# Designing a nanobody against a thiamine-binding protein domain

The target is a thiamine-binding protein domain-containing protein from Actinomycetota.

Target sequence: MPSYRVRMVIGLVHAGVDPADVLPQAVAAGRARTAVESGQVDLVRGLPCVTVRFEAADDLEAARVGRAVVERVDELAVVETSRITRRTGNRWSPMRA

Starting nanobody, numbered sequentially along the chain: QVQLQESGGGLVQAGGSLRLSCAASERISNPLLMGWFRQGPGKEREFAAAILLLADTAYYADSVKGRFTISRDNDKNTVYLQMNSLKPDDTAVYYCAARRYFRGGYVSDPDDYDYWGQGTQVTVSS

Backbone model:
């Protein structure tokens, strides 16, 4: 199955939410729908990013999985931006949809 | 209003240890980054350490790596700075700082932090 990732730039964490819960909940939302390969938090160009890597049959399914992940994270924190990409060889490319 | 409260400063002999604490008030709810800066006599304020609370990832200035450890209290918005193998050059006022969100920048840039404590003095005698 093709590999995809959803990357979310995180803003404020909502009141009452522990920041350390954001990544586990993002991973759980992905796992409710498909195989999640990994999850990580890092600074990308100085911006805090939550990234979930997952399998999907095609771009349409990947968009549905990515939306579910983003919606779950948005309940916990402000998602400033989000982007889903598909692995092509050693690169991550935009989806056609 | 005091939004960050430092404690744990004091006088210590070279080679000794201190642990600083910084408690964030409930009004700073859920900071993304907390850290420590220090200002020695006649010097500019400089970065010491920070922790990214989304993943407990720690960042250190080269001058303190291996000697200082930053950590967080899992149940509270409190961070600790464990300072071991202290040197006279570590003498400074240590300031806690917090950032609720990012607009870019670096963890080491004091201009990117929104909240600051009043500082606690650490003095390391030779």
């Amino acid at each position: 199955m093709p590999s995809y990732r959803v990357r979310m730039v995180i803003g404020l964490v909502h009141a009452g939410v522990d920041p350390a819960d954001v990544l586990p909940q993002a991973v759980a939302a992905g796992r409710a729908r498909t195989a999640v390969e990994s999850g990580q938090v890092d600074l990308v160009r100085g911006l805090p990013c939550v990234t979930v890597r997952f399998e999907a049959a095609d771009d349409l399914e990947a968009a549905r999985v990515g939306r579910a992940v983003v919606e779950r994270v948005d309940e916990l924190a402000v998602v400033e931006t989000s982007r889903i990409t598909r692995r092509t060889g050693n690169r991550w490319s935009p989806m056609r949809a | 209003q005091v939004q960050l409260q430092e404690s744990g400063g004091g006088l210590v002999q070279a080679g000794g240890s201190l642990r600083l604490s910084c408690a964030a008030s409930e009004r700073i709810s859920n900071p993304l980054l907390m850290g420590w800066f220090r200002q020695g006599p006649g010097k500019e304020r400089e970065f010491a350490a920070a922790i990214l609370l989304l993943a407990d990832t720690a960042y250190y200035a080269d001058s303190v790596k291996g000697r200082f450890t930053i950590s967080r209290d899992n149940d509270k918005n409190t961070v600790y700075l464990q300072m071991n193998s202290l040197k006279p050059d570590d003498t400074a006022v240590y300031y806690c700082a917090a950032r609720r969100y990012f607009r870019g920048g670096y963890v080491s840039d004091p201009d990117d932090y929104d909240y600051w404590g009043q500082g606690t003095q650490v003095t390391v005698s030779s």

All structures and binding effects described here are computed predictions, not measurements.

## 1. Leu54→Phe + Phe102→Gly

What happens when the binder's CDR2 takes Leu54→Phe and its CDR3 takes Phe102→Gly? Predicted binding is reduced, and the starting design remains the current lead. Leu54 sits against a hydrophobic patch formed by the target's Ile10, Pro19, Val22 and Val41, while Phe102 covers the target's Leu43, Leu47 and Pro48. The variant cannot be placed reliably. Crowding the first patch or uncovering the second could be responsible.

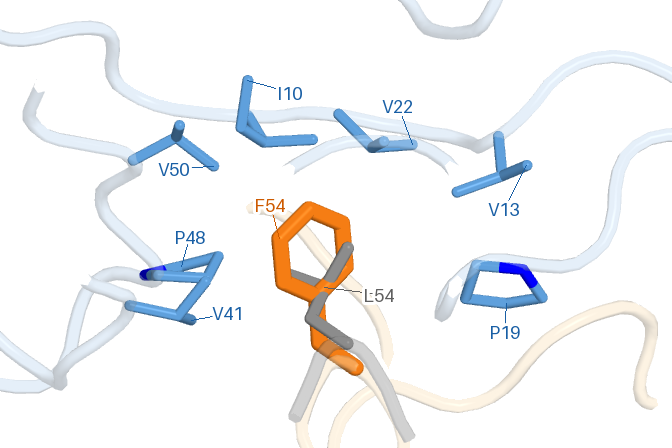
Leu54→Phe near Ile10, Pro19, Val22 and Val41, with the old side chain gray, the new one orange and target residues blue. Only one of the repeated predictions is pictured each time, with dashes for its possible hydrogen bonds; the text counts only contacts that most of the models share.

## 2. Leu54→Phe + Tyr101→Trp

How does Leu54→Phe fare alongside Tyr101→Trp in CDR3? The modelled interaction gets weaker, so the pair is dropped. Tyr101 lies against the target's Leu12, but with both side chains enlarged, no dependable binding arrangement emerges. Both variants carrying Phe54 lose ground, which casts suspicion on its rigid ring without isolating it.

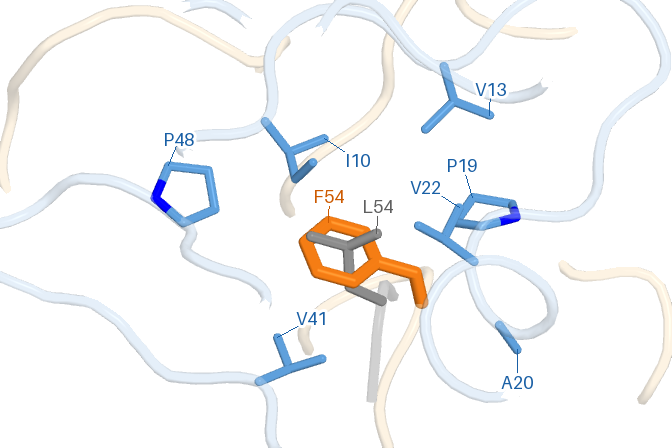
Leu54→Phe, laid onto the earlier design's pose, near the target's Ile10, Pro19, Val22 and Val41.

## 3. Phe102→Met

What does Phe102→Met do by itself in CDR3? It is predicted to improve binding, and this variant becomes the current lead. Methionine keeps the contacts with the target's Leu43 and Pro48 while giving up Leu47. Its flexible, nonpolar chain may settle onto these strand residues more comfortably than a flat ring, despite touching less of the target.

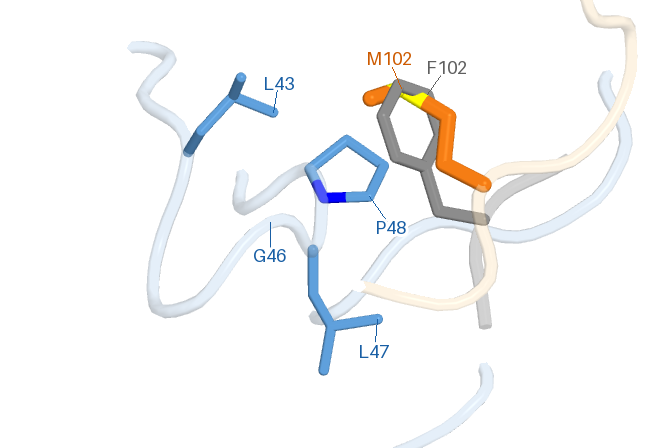
Phe102→Met beside the target's Leu43, Leu47 and Pro48.

## 4. Leu33→Val

Does Leu33→Val in CDR1 make a difference? It brings a predicted loss and is not kept. Neither side chain touches the target consistently, yet the binder's Asn30 loses a hydrogen bond to the backbone of the target's Val17. Leu33 may support the loop from behind, holding its neighbours in position.

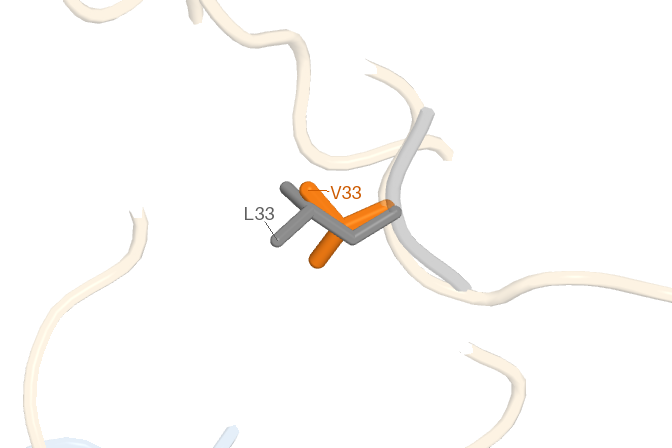
Leu33→Val, with no target residue close enough to be drawn.

## 5. Leu52→Val + Gly104→Thr

What follows from Leu52→Val in CDR2 together with Gly104→Thr in CDR3? The modelled interaction gets much weaker, and both are discarded. Leu52 rests on the target's Leu43, and Gly104 grazes its Arg45, Gly46 and Leu47. The variant's position on the target is uncertain. Valine may fall short of Leu43, or threonine may disturb the loop.

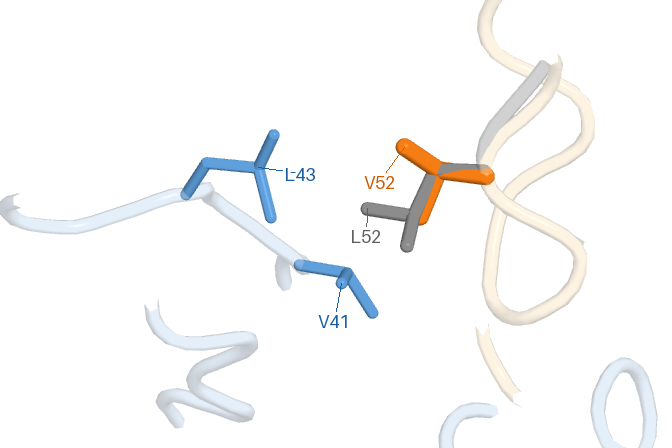
Leu52→Val near the target's Val41 and Leu43.

## 6. Gly104→Leu

How does the binder respond to Gly104→Leu alone? The result is a large predicted loss, leaving the current lead in place. Glycine's light touch on the target's Arg45, Gly46 and Leu47 gives way to a complex with no trustworthy arrangement. Glycine permits backbone shapes and close approaches that other residues resist, and CDR3 may rely on that freedom here.

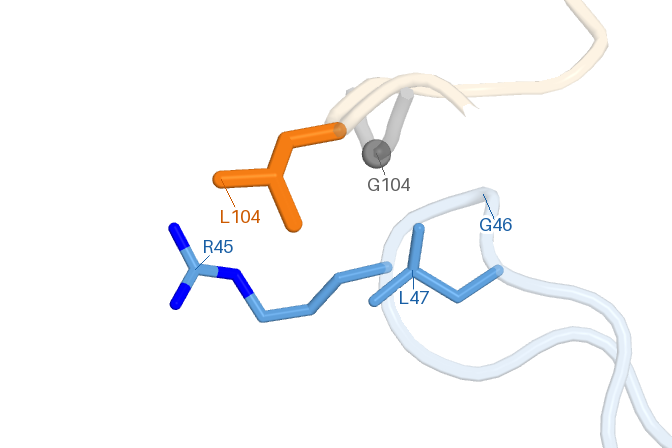
Gly104→Leu beside the target's Arg45, Gly46 and Leu47.

## 7. Asn30→Tyr + Gly104→Val

What comes of pairing Asn30→Tyr in CDR1 with Gly104→Val? The pair is predicted to impair binding and is set aside. Asn30 touches the target's Val13 and Pro19 and hydrogen-bonds to the backbone of His14 and Val17. Tyrosine lies against Val17, Asp18 and Pro19 without those bonds.

The binder's Val104 meets the target's Leu47, its Leu54 reaches Pro48, and its Arg99 bonds to the Gly46 backbone, but its Met102 leaves Leu43. The new contacts apparently do not make up for those surrendered.

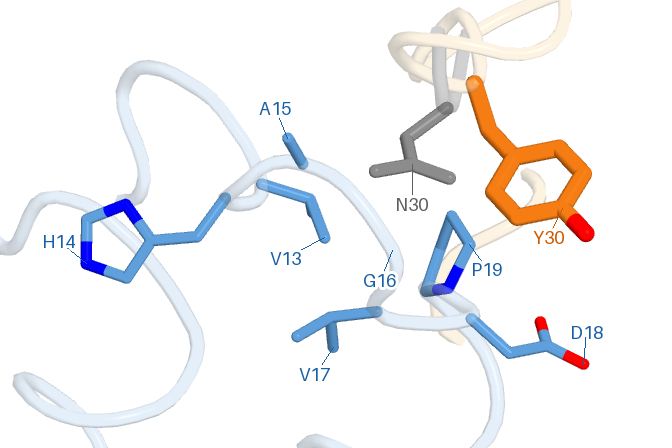
Asn30→Tyr beside the target's Val13, His14, Val17, Asp18 and Pro19.

## 8. Tyr101→Arg + Pro110→Glu

What about two charged replacements in CDR3, Tyr101→Arg + Pro110→Glu? Predicted binding is improved, and both enter the current lead. By now Tyr101 contacts the target's Gly11 and Leu12 and hydrogen-bonds to Glu80. Arginine retains only Leu12, while the binder's Leu54 picks up the target's Pro48. Position 110 has no lasting contact before or after. A positive charge near Glu80 could help, but the contacts do not settle which replacement matters.

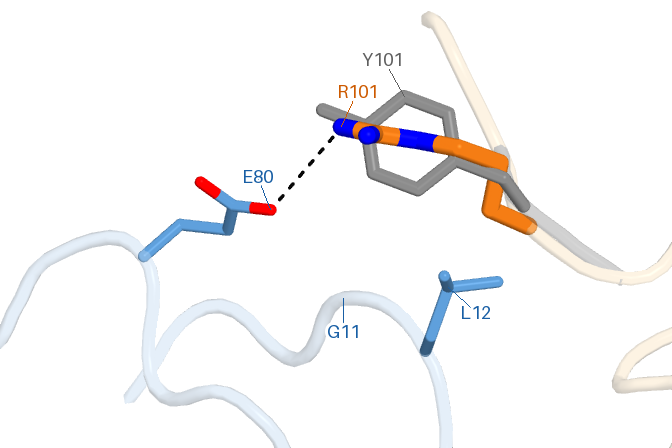
Tyr101→Arg near the target's Gly11, Leu12 and Glu80.

## 9. Leu54→Val + Tyr59→Val

How does CDR2 take to Leu54→Val + Tyr59→Val? Predicted binding is sharply reduced, so neither is adopted. Leu54 spans the target's Ile10, Pro19, Val22, Val41 and Pro48, and Tyr59 leans on its Leu43. With two valines, the binder finds no convincing placement. Valine is hydrophobic too, but may be too short for one or both sites.

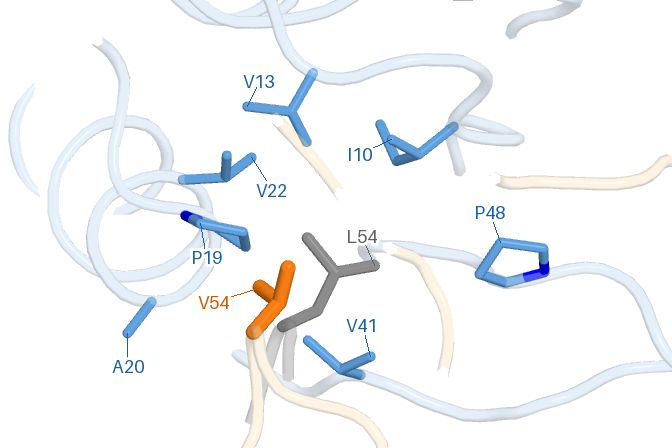
Leu54→Val, laid onto the earlier design's pose, near the target's Ile10, Pro19, Val22 and Val41.

## 10. Asn30→Ala + Pro31→Ile

What is the effect of Asn30→Ala + Pro31→Ile in CDR1? The modelled interaction becomes far weaker, and the current lead stands. Alanine has no amide to reproduce Asn30's bonds to the backbone of the target's His14 and Val17. Isoleucine adds bulk where Pro31 only brushes the target's Pro19. The modelled complex is too uncertain to show which matters more.

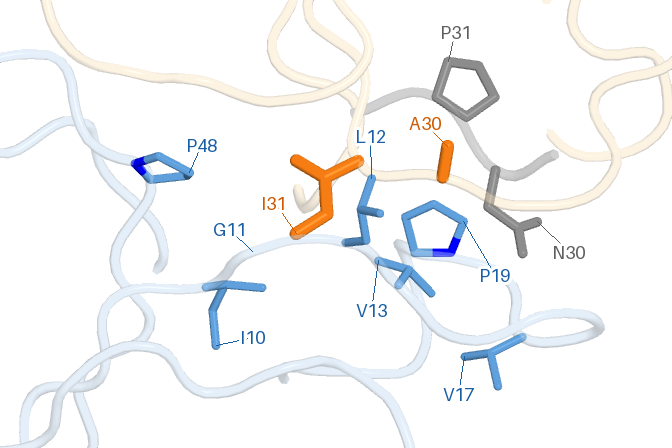
Asn30→Ala + Pro31→Ile near the target's Val13, Val17 and Pro19.

## 11. Asn30→Trp + Leu53→Trp

Where do Asn30→Trp in CDR1 and Leu53→Trp in CDR2 take the design? They bring a large predicted loss and are rejected. Trp30 contacts the target's Asp18 and Pro19, forfeiting Val13 and the bonds to His14 and Val17. Trp53 still touches Pro19, but loses Leu53's backbone-to-backbone hydrogen bond with the target's Ala20. The large rings may prevent the close approach these bonds require.

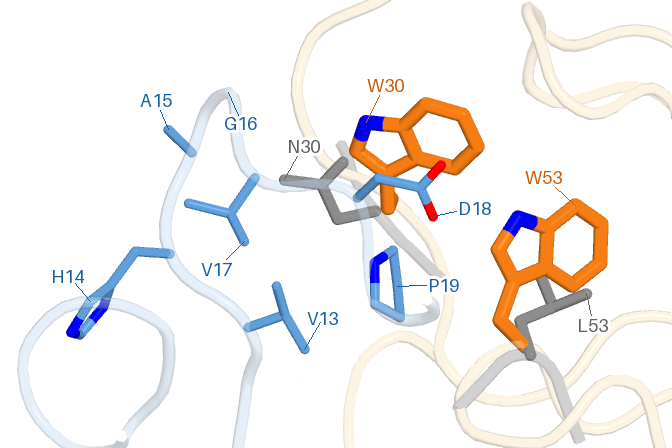
Asn30→Trp + Leu53→Trp near the target's Val13, His14, Val17, Asp18 and Pro19.

## 12. Gly105→Gln

What does Gly105→Gln in CDR3 change? It is predicted to impair binding severely, so glycine stays. Both residues merely skim the target's Arg45 and Gly46, and the contacts do not explain the difference. As at position 104, the loop may prefer glycine's flexible backbone.

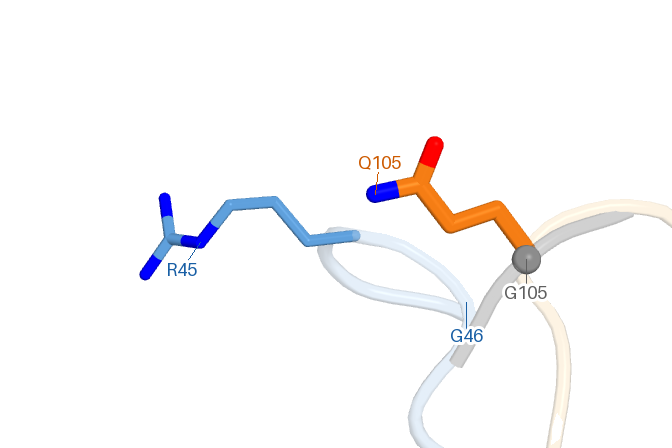
Gly105→Gln beside the target's Arg45 and Gly46.

## 13. Arg100→Leu

How does Arg100→Leu in CDR3 play out? The modelled interaction gets stronger, making this the current lead. Arginine presses against the target's Leu12, whereas leucine hardly reaches it. The binder's Leu32 takes over the target's Val13 from Asn30, which also loses its bond to the His14 backbone. Removing a charge beside a nonpolar patch, or letting CDR1 resettle, may account for the result.

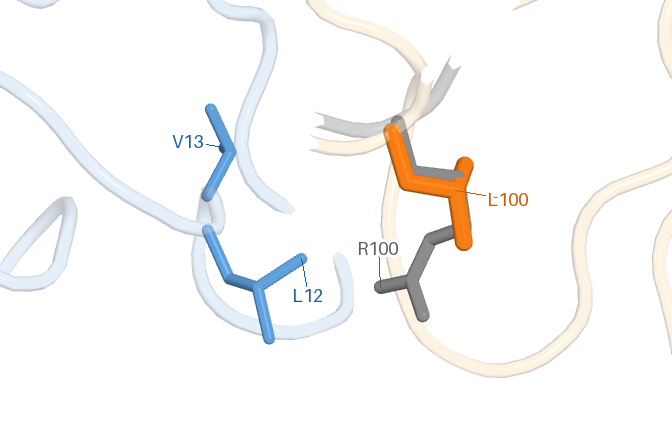
Arg100→Leu near the target's Leu12 and Val13.

## 14. Leu53→Ile

Does Leu53→Ile, a swap between isomers in CDR2, matter? Predicted binding is greatly reduced, and leucine is retained. Both side chains contact the target's Pro19. Elsewhere, the binder's Asn30 regains its bond to the target's His14, while its Met102 comes away from Leu43. Isoleucine branches closer to the backbone and may shift how the binder sits, though these modest changes hardly explain so large an effect.

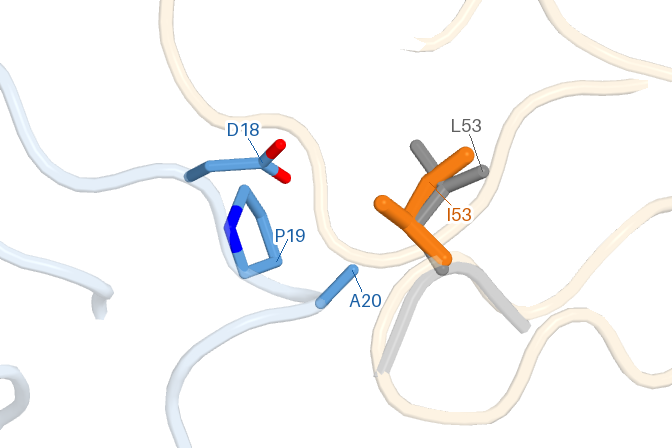
Leu53→Ile beside the target's Asp18, Pro19 and Ala20.

## 15. Leu53→Ile + Leu100→Tyr

What if Leu53→Ile comes with Leu100→Tyr in CDR3? The pair gives a large predicted loss and is not carried forward. In the current lead, Leu53 rests on the target's Pro19 and Leu100 just grazes its Leu12; the variant has no credible docked position. Ile53 is already costly alone, so this step says little about tyrosine beyond its failure to compensate.

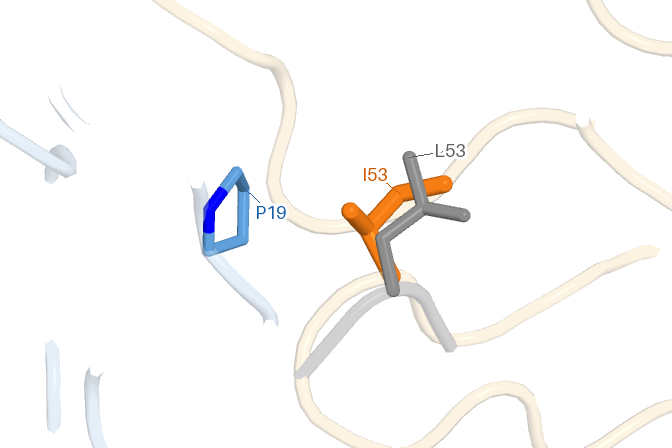
Leu53→Ile beside the target's Pro19.

## 16. Leu54→Gln

What happens with Leu54→Gln alone in CDR2? The modelled interaction weakens drastically, and the current lead is unchanged. Leucine's fit against the target's Ile10, Pro19, Val22 and Val41 gives way to an unresolved placement. Glutamine is similar in size, but its amide would find few partners among these nonpolar side chains. Together with the phenylalanine and valine variants, this suggests a site that needs both hydrophobicity and a matching shape.

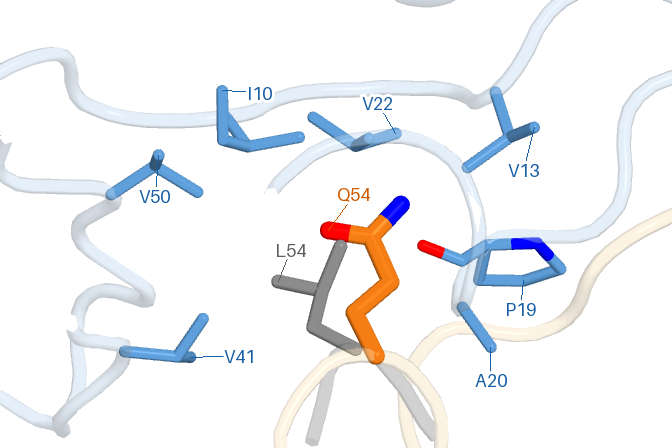
Leu54→Gln, laid onto the earlier design's pose, near the target's Ile10, Pro19, Val22 and Val41.

## 17. Pro31→Ala + Arg99→Ile

How does the design fare with Pro31→Ala in CDR1 and Arg99→Ile in CDR3? There is a predicted gain, and both join the current lead. Position 31 still only brushes the target's Pro19, and neither residue at 99 holds a steady contact.

Their neighbours rearrange, however. The binder's Asn30 leaves the target's Val17 and Pro19 to lie against Val13 and hydrogen-bond to its backbone, and the binder's Arg101 moves from Leu12 to Gly11. The benefit probably comes through loop positioning, and cannot be assigned to either replacement alone.

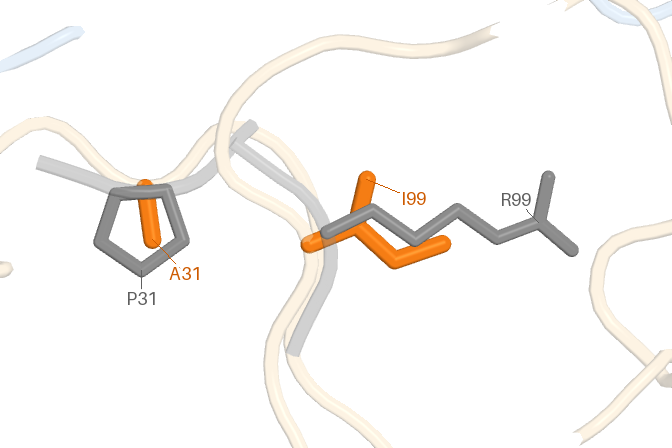
Pro31→Ala + Arg99→Ile, with no target residue close enough to be drawn.

## 18. Ala31→Ser

What does a hydroxyl group, added by Ala31→Ser, do in CDR1? Predicted binding is essentially unchanged, so the current lead keeps alanine. Serine makes the same glancing contact with the target's Pro19, suggesting that this position accepts either small side chain.

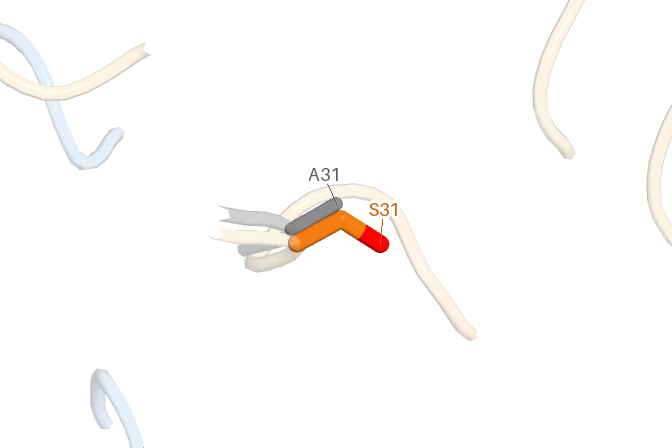
Ala31→Ser, with no target residue close enough to be drawn.

## What this target wants from a binder

The best design is the one from step 17, carrying Pro31→Ala + Arg99→Ile + Arg100→Leu + Tyr101→Arg + Phe102→Met + Pro110→Glu. Its predicted binding is far better than that of the starting nanobody, and its interface is modelled with confidence.

Final nanobody: QVQLQESGGGLVQAGGSLRLSCAASERISNALLMGWFRQGPGKEREFAAAILLLADTAYYADSVKGRFTISRDNDKNTVYLQMNSLKPDDTAVYYCAAILRMRGGYVSDEDDYDYWGQGTQVTVSS

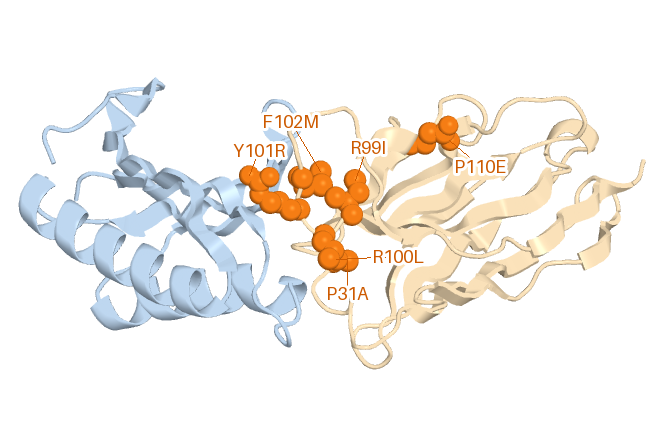
The whole final complex, with the target pale blue, the binder pale orange and side chains that differ from the start as orange spheres.

The predictions favor a closely fitted hydrophobic CDR2. The binder's Leu54 sits against the target's Ile10, Pro19, Val22 and Val41, while Leu53 covers Pro19 and shares a backbone hydrogen bond with Ala20. Leu52, Ala55 and Tyr59 between them cover the target's Val41 and Leu43. In CDR3, flexible Met102 is preferred to phenylalanine against the target's Leu43 and Pro48.

Polar groups are favored where they have partners. The binder's Asn30 bonds to the backbone of the target's Val13, a residue that the binder's Leu32 also contacts. Arg101 lies against the target's Gly11 and forms a salt bridge with Glu80 in the final model. Nearby, leucine is favored over arginine at binder position 100, and alanine or serine serves at 31.

The predictions argue against a polar side chain at binder position 54, isoleucine at 53, shortening Leu33, and replacing Gly104 or Gly105. Bulky rings at 30, 53 or 54, alanine at 30, and valine at 52, 54 or 59 also look unfavorable, although each appears only in paired replacements. Throughout, fit and loop shape seem to count for more than added contact.